Engineer: The target is a metallopeptidase domain-containing protein from the TACK group: MNEDLRFKALIVHLILNGRVEGALRQLSEHYKVLAPKIKVGMPKGHIKNVACYVRKTRTIHFSKREALTNPIVVLHEFYHHLRAMTDKHGGIEKNANKFAESFLKAYKKFCQLLDYDM

The starting binder is a nanobody, numbered sequentially: QVQLVESGGGVVQPGRSLRLSCAASGSTSSILKVGWYRQAPGKQRELVASIIILFGLPNYADSVKGRFTISRDNSKNTMYLQMNSLKPEDTAVYYCYAKRALRRSSNDDEADNYWGQGTQVTVSS

Backbone model:
Amino acid sequence: MNEDLRFKALIVHLILNGRVEGALRQLSEHYKVLAPKIKVGMPKGHIKNVACYVRKTRTIHFSKREALTNPIVVLHEFYHHLRAMTDKHGGIEKNANKFAESFLKAYKKFCQLLDYDM
Amino acid sequence: QVQLVESGGGVVQPGRSLRLSCAASGSTSSILKVGWYRQAPGKQRELVASIIILFGLPNYADSVKGRFTISRDNSKNTMYLQMNSLKPEDTAVYYCYAKRALRRSSNDDEADNYWGQGTQVTVSS
Repeated sequence: MNEDLRFKALIVHLILNGRVEGALRQLSEHYKVLAPKIKVGMPKGHIKNVACYVRKTRTIHFSKREALTNPIVVLHEFYHHLRAMTDKHGGIEKNANKFAESFLKAYKKFCQLLDYDM
Repeated sequence: QVQLVESGGGVVQPGRSLRLSCAASGSTSSILKVGWYRQAPGKQRELVASIIILFGLPNYADSVKGRFTISRDNSKNTMYLQMNSLKPEDTAVYYCYAKRALRRSSNDDEADNYWGQGTQVTVSS
């Protein structure tokens, strides 16, 4: 099995099961960056967003606790953290979505392999 | 190729315990799920317990919850089923089972299933 597939599937599993801090630690170890902080509560000017990343504090803010178990939301904001930490290329919203989607695709594939004979 | 060899079966009295072992050899690095099935005479093979390796979470049939425990020793490529408080209805041939990812082509993975030969467990007075 592709090791990239396993890694991405594990991350999604952790987030879905309420272990977002563990997921962020493993993501940060994998991409060799400092782990971001997390906080429930939006900063001023971001009250309408589900989540955001604040570069100055290296913190992912979530509007409510339910967002902590949403892999799309978590991975989207981690992408912005990753870009900020690695001084690399286009961190547009499209790229953040593609990053997050690649993890969900891996999770779906892994689950399909498990269900082959179920 | 994966080979699975069970051991630890036998004849025991009700209320006693047995521990089954399943040693895996061959191409074990891509195993996705391992577990135990059992088949009593005249009945279909049924799931007893399983673990999805990556997630580390066991799953148990309702009839064995609280009595049986599945575990692994990754360093020995060995899986165990601890069977406590055995009942006559646990009498069956117990099969070790593994699901492994296989590379069918350069772009695709498939899953394949491997079974042990089985080990008899008999619970009787």

Analyst: All structures are modelled, and all binding effects are predicted from them rather than measured.

Engineer: Binder Lys99 in CDR3 packs against target Leu114 and forms a salt bridge with Asp117, while binder Ser106 has no steady contact. Does Lys99→Arg + Ser106→Gly strengthen binding?

Analyst: Yes, predicted binding is much stronger, and this mutant becomes the template. Arg99 hydrogen-bonds to the backbone of target Leu113 and packs against Leu113, Leu114 and Tyr116. Binder Lys33 and Asp108 gain hydrogen bonds to the backbones of target Leu114 and Asn2. Arginine's broad, polar tip plausibly suits this helix end, though Gly106 could help without making contact.

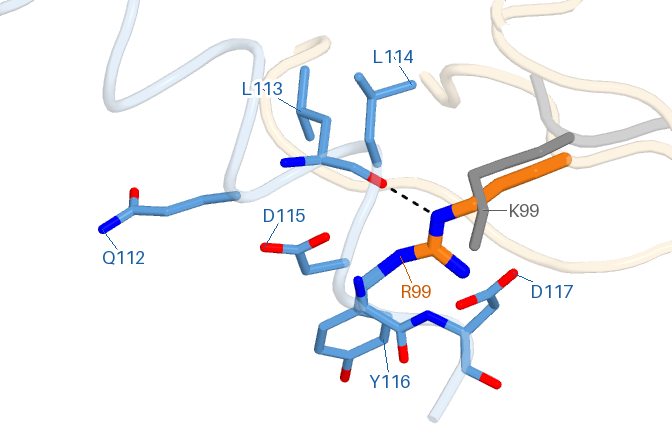
Lys99→Arg near target Leu113, Leu114 and Tyr116, with the old side chain gray, the new one orange and the target blue. In every panel, a dashed line is a polar contact in that particular model; a bond that most other predictions lack is treated as absent in the text.

Engineer: Binder Phe55 in CDR2 rests on target Leu10, His13 and Phe110, and binder Asn113 on target Asp117. Does Phe55→Gln + Asn113→Pro impair binding?

Analyst: Yes, severely in the prediction, with no reliable bound arrangement. Glutamine probably covers that largely nonpolar patch poorly, and proline may distort CDR3.

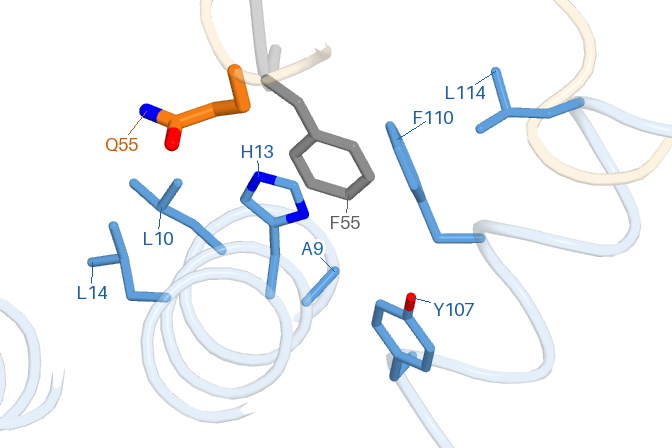
Phe55→Gln overlaid on the template's pose, near target Leu10, His13 and Phe110.

Engineer: Binder Lys33 engages target Leu114's backbone and Asp117, while Phe55 and Arg99 sit as before. Might Lys33→Arg + Phe55→Tyr + Arg99→Ile make a weaker binder?

Analyst: Yes, far weaker as modelled, and its placement is uncertain. Isoleucine cannot supply arginine's side-chain hydrogen bond, but the other mutations may also be responsible.

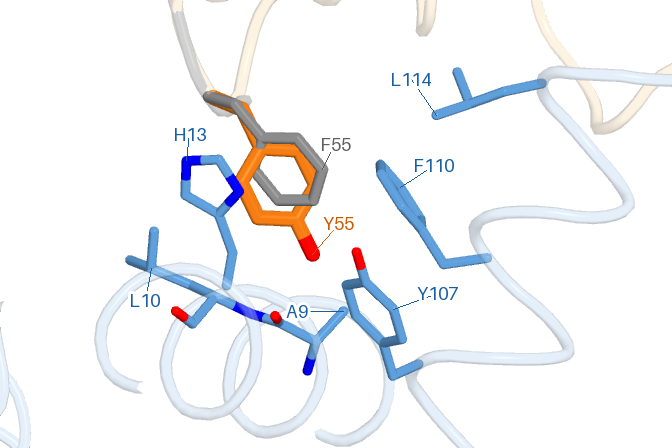
Phe55→Tyr overlaid on the template's pose, near target Leu10, His13 and Phe110.

Engineer: Binder Leu32 in CDR1 nestles against target Met1, Phe110 and Leu113, and binder Ile52 against Leu114. Tighter or looser after Leu32→Trp + Ile52→Met?

Analyst: Much looser, by prediction, with no trustworthy docking. Both stay hydrophobic, so shape is the likelier problem: tryptophan may be too bulky here.

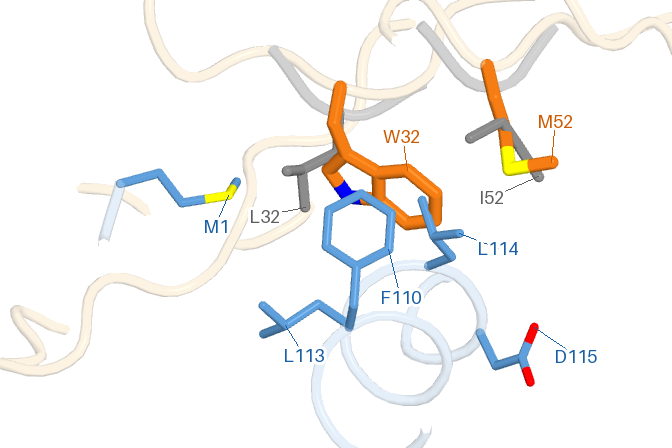
Leu32→Trp + Ile52→Met overlaid on the template's pose, near target Met1, Phe110, Leu113 and Leu114.

Engineer: At those same contacts, does binding survive Leu32→Tyr + Ile52→Leu intact?

Analyst: No, it is predicted to weaken sharply, again without a dependable pose. Another ring at 32 suggests crowding, although losing isoleucine's branching at 52 could matter too.

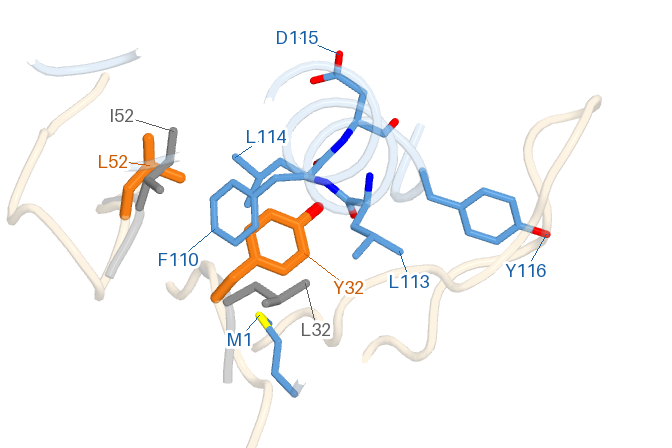
Leu32→Tyr + Ile52→Leu overlaid on the template's pose, near target Met1, Phe110, Leu113 and Leu114.

Engineer: Binder Ser29 has no steady contact, Asp109 forms a salt bridge with target Lys109, and binder Asn113 touches target Asp117. Does Ser29→Asp + Asp109→Leu + Asn113→Asp strengthen the hold?

Analyst: No, predicted binding gets weaker. Binder Asp29 and Leu109 make backbone hydrogen bonds with target Arg6 and Lys109, respectively. However, the salt bridge goes, binder Asp113 disengages, Arg99 leaves target Leu114, and binder Asp108 releases target Asn2. These losses may outweigh the gains.

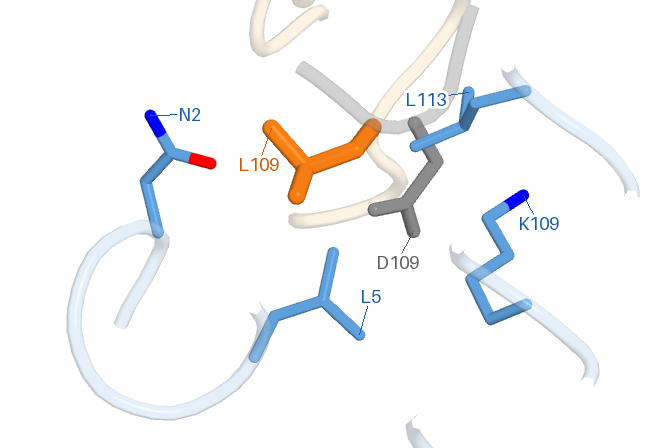
Asp109→Leu near target Lys109 and Leu113.

Engineer: Binder Leu54 in CDR2 packs against target Arg6, Leu10 and Phe110, with binder Asn113 still on Asp117. Does Leu54→Asp + Asn113→Ser impair binding?

Analyst: Yes, the model predicts a large loss and finds no convincing complex. Despite nearby target Arg6, a charge against Leu10 and Phe110 is probably costly. The serine's share is unknown.

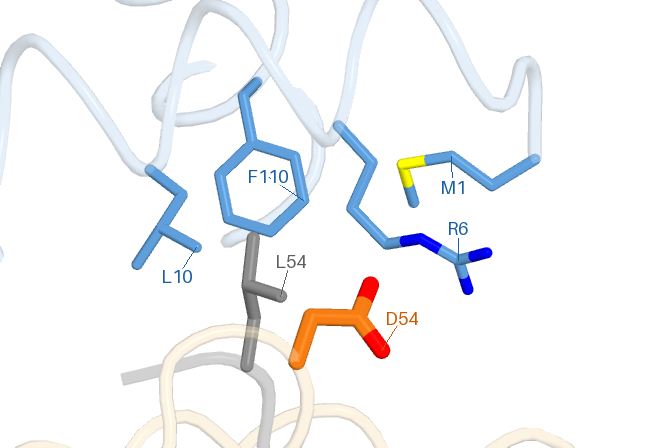
Leu54→Asp near target Arg6, Leu10 and Phe110.

Engineer: Binder Arg99 holds target Leu113, Leu114 and Tyr116, and binder Asn113 meets Asp117. Would Arg99→Asn + Asn113→Tyr give a weaker binder?

Analyst: Yes, a far weaker one in the prediction, with no settled pose. Asparagine may be too short to replace arginine, and tyrosine adds bulk nearby.

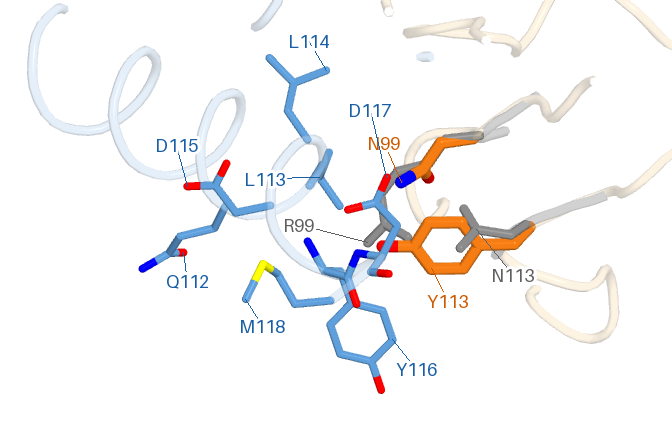
Arg99→Asn + Asn113→Tyr overlaid on the template's pose, near target Leu113, Tyr116 and Asp117.

Engineer: Binder Leu54 lies on target Arg6, Leu10 and Phe110, while binder Leu57 grazes His13. Tighter or looser after Leu54→Phe + Leu57→Arg?

Analyst: Predicted to be much looser, and it cannot be placed reliably. Position 54 may need leucine's shape as well as its hydrophobicity, though the added charge at 57 confounds that reading.

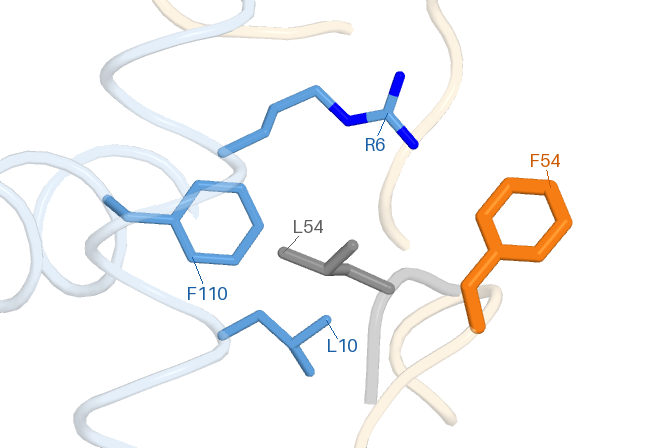
Leu54→Phe overlaid on the template's pose, near target Arg6, Leu10 and Phe110.

Engineer: Binder Ser30, Gly56 and Arg103, one in each CDR, have no steady contacts. Does binding survive Ser30→Asn + Gly56→Glu + Arg103→Thr intact?

Analyst: Yes, and predicted binding improves, making this the template. Asn30 packs against target Met1 and hydrogen-bonds to its backbone, Thr103 brushes Met1, and Glu56 stays free. Asparagine's longer reach plausibly engages the target's N-terminus, but its effect isn't isolated.

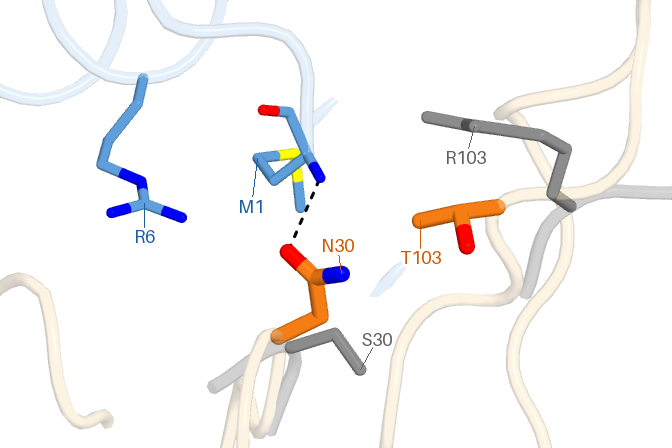
Ser30→Asn + Arg103→Thr near target Met1 and Arg6.

Engineer: Binder Leu32 now touches target Met1, Phe110, Leu113 and Leu114, while binder Asp109 skims target Lys109 and Leu113. Does Leu32→Phe + Asp109→Glu strengthen binding?

Analyst: No, computed binding falls steeply, leaving no credible pose. Every aromatic at 32 has accompanied a large loss, which suggests limited room, though each came with another mutation.

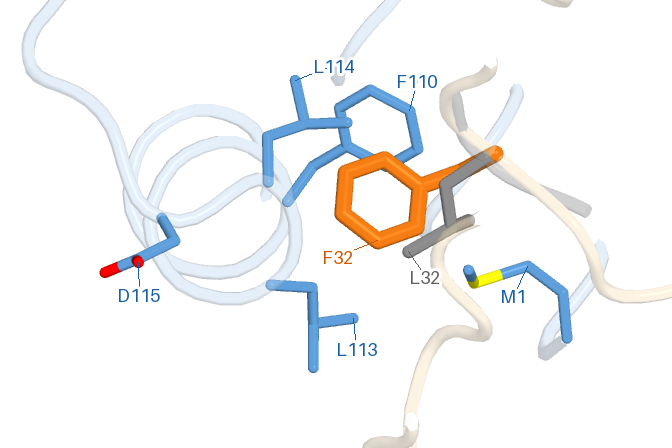
Leu32→Phe overlaid on the template's pose, near target Met1, Phe110 and Leu113.

Engineer: Binder Asp109 has those same light contacts, and binder Glu110 just reaches target Leu113. Does Asp109→Leu + Glu110→Ile impair binding?

Analyst: No, it improves predicted binding and becomes the template. Binder Leu109 packs against target Met1, Lys109 and Leu113, with a backbone hydrogen bond to Lys109. Binder Ile110 remains marginal, while Ala111 settles onto target Leu113. Nonpolar side chains probably suit this surface better than acids. Leu109 also appeared in a weaker mutant, when it displaced a salt bridge, so context seems to matter.

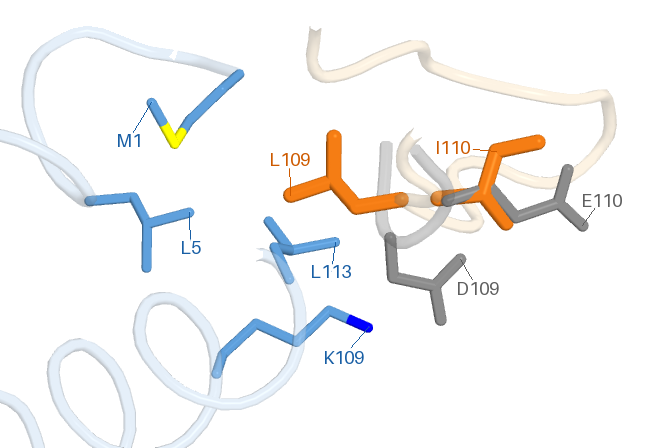
Asp109→Leu + Glu110→Ile near target Met1, Lys109 and Leu113.

Engineer: Binder Leu32 sits on target Met1, Phe110 and Leu113, and binder Leu57 now lacks steady contact. Could Leu32→Ile + Leu57→Ile make a weaker binder?

Analyst: Yes, weaker as predicted. Ile32 adds target Leu114, Ile57 reaches His13, and binder Asn30 regains its bond to Met1's backbone, but Ala111 loses target Leu113. The contacts don't readily explain the decline.

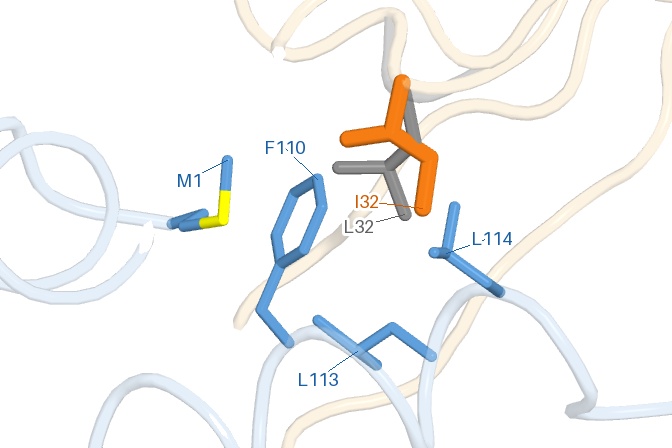
Leu32→Ile near target Met1, Phe110, Leu113 and Leu114.

Engineer: Binder Lys33 hydrogen-bonds to target Leu114's backbone, while binder Leu102 and Asp112 have no steady partners. Tighter or looser after Lys33→Ile + Leu102→Val + Asp112→Val?

Analyst: Neither, really, in the prediction, so the template stays. Ile33 packs against Leu114, perhaps offsetting the lost bond, and neither valine engages.

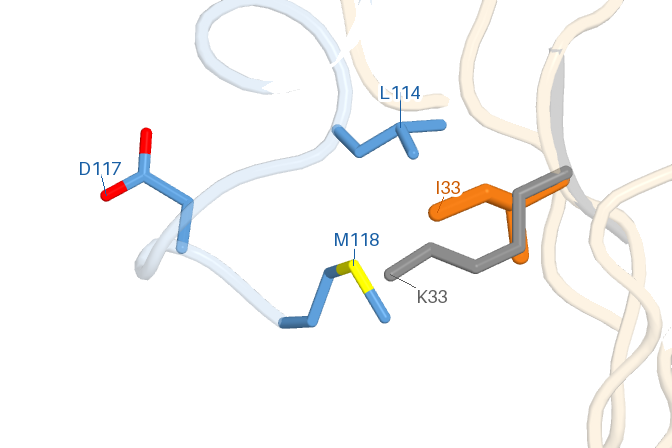
Lys33→Ile near target Leu114 and Asp117.

Engineer: Binder Leu57 is free, and Asn113 only brushes target Asp117. Does binding survive Leu57→Ile + Asn113→Asp intact?

Analyst: No, modelled binding weakens. Ile57 again meets target His13 and Asn30 bonds to Met1, but binder Phe55 loses target Leu10, and binder Asp113 disengages. Both mutants with Ile57 fare worse, so it may unsettle CDR2.

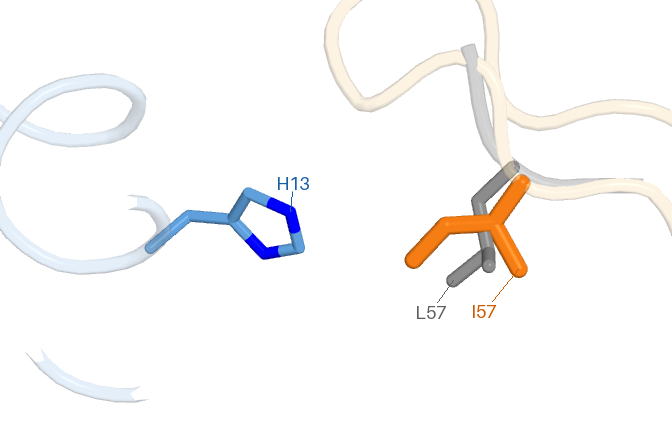
Leu57→Ile near target His13.

Engineer: With binder Leu32 on target Met1, Phe110 and Leu113, binder Asp112 free and Asn113 near target Asp117, does Leu32→Ile + Asp112→Val + Asn113→Asp strengthen binding?

Analyst: No, predicted binding stays roughly where it was. Ile32 adds target Leu114, while the other two make no steady contact. Binder Lys33 and Leu109 lose their hydrogen bonds, and Ala111 its packing. Isoleucine therefore seems tolerable at 32, at least in this combination.

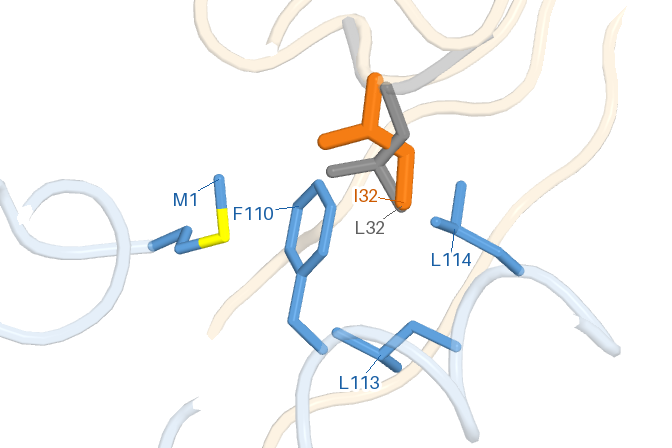
Leu32→Ile beside target Met1, Phe110, Leu113 and Leu114.

Engineer: Binder Ser29 and Pro58 lack steady contacts, and Asn113 grazes target Asp117. Does Ser29→Asp + Pro58→Leu + Asn113→Asp impair binding?

Analyst: No, predicted binding is essentially unchanged, and the template stands. None of the three engages steadily, though binder Ala111 gains target Tyr116. These positions appear peripheral here.

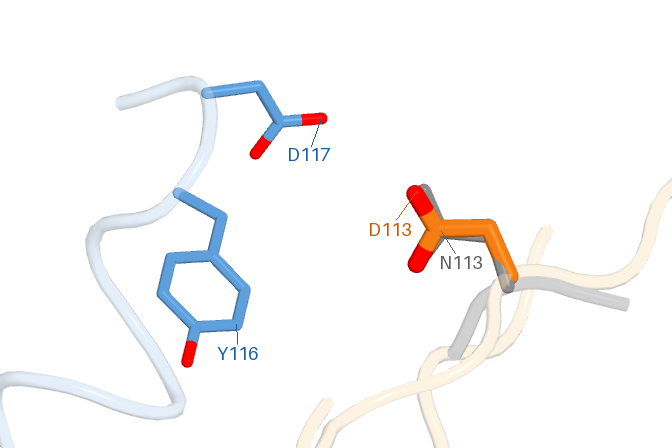
Asn113→Asp near target Tyr116 and Asp117.

Engineer: Which design comes out best overall?

Analyst: The one carrying Ser30→Asn + Gly56→Glu + Lys99→Arg + Arg103→Thr + Ser106→Gly + Asp109→Leu + Glu110→Ile. It has a confidently modelled interface and far stronger predicted binding than the start: QVQLVESGGGVVQPGRSLRLSCAASGSTSNILKVGWYRQAPGKQRELVASIIILFELPNYADSVKGRFTISRDNSKNTMYLQMNSLKPEDTAVYYCYARRALTRSGNDLIADNYWGQGTQVTVSS

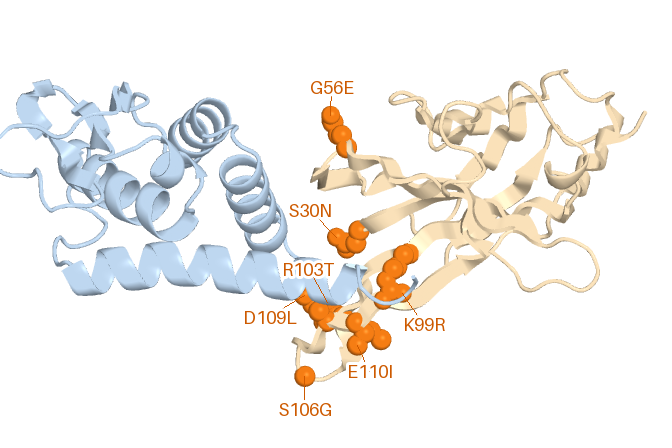
The final complex, with the target pale blue, the binder pale orange and side chains differing from the start as orange spheres.

Engineer: What does this target want from a binder?

Analyst: The predictions favor close-fitting hydrophobic cover of target Met1, Leu10, Phe110, Leu113 and Leu114. The binder supplies it through aliphatic Leu32, Ile52 and Leu54, aromatic Phe55, which also reaches target His13 and Tyr107, and CDR3's Leu109 and Ala111.

Around that core, they favor polar side chains with enough reach: binder Arg99 to target Leu113's backbone, and binder Asn30, which finally packs on target Met1 and hydrogen-bonds to Arg6. Binder Lys33 bonds to target Leu114's backbone, though isoleucine seems acceptable there.

They argue against aromatics at binder position 32, charge or extra bulk at 54, more polar replacements at 55, isoleucine at 57 and shorter side chains at 99. Since every mutant combines mutations, each preference remains an inference.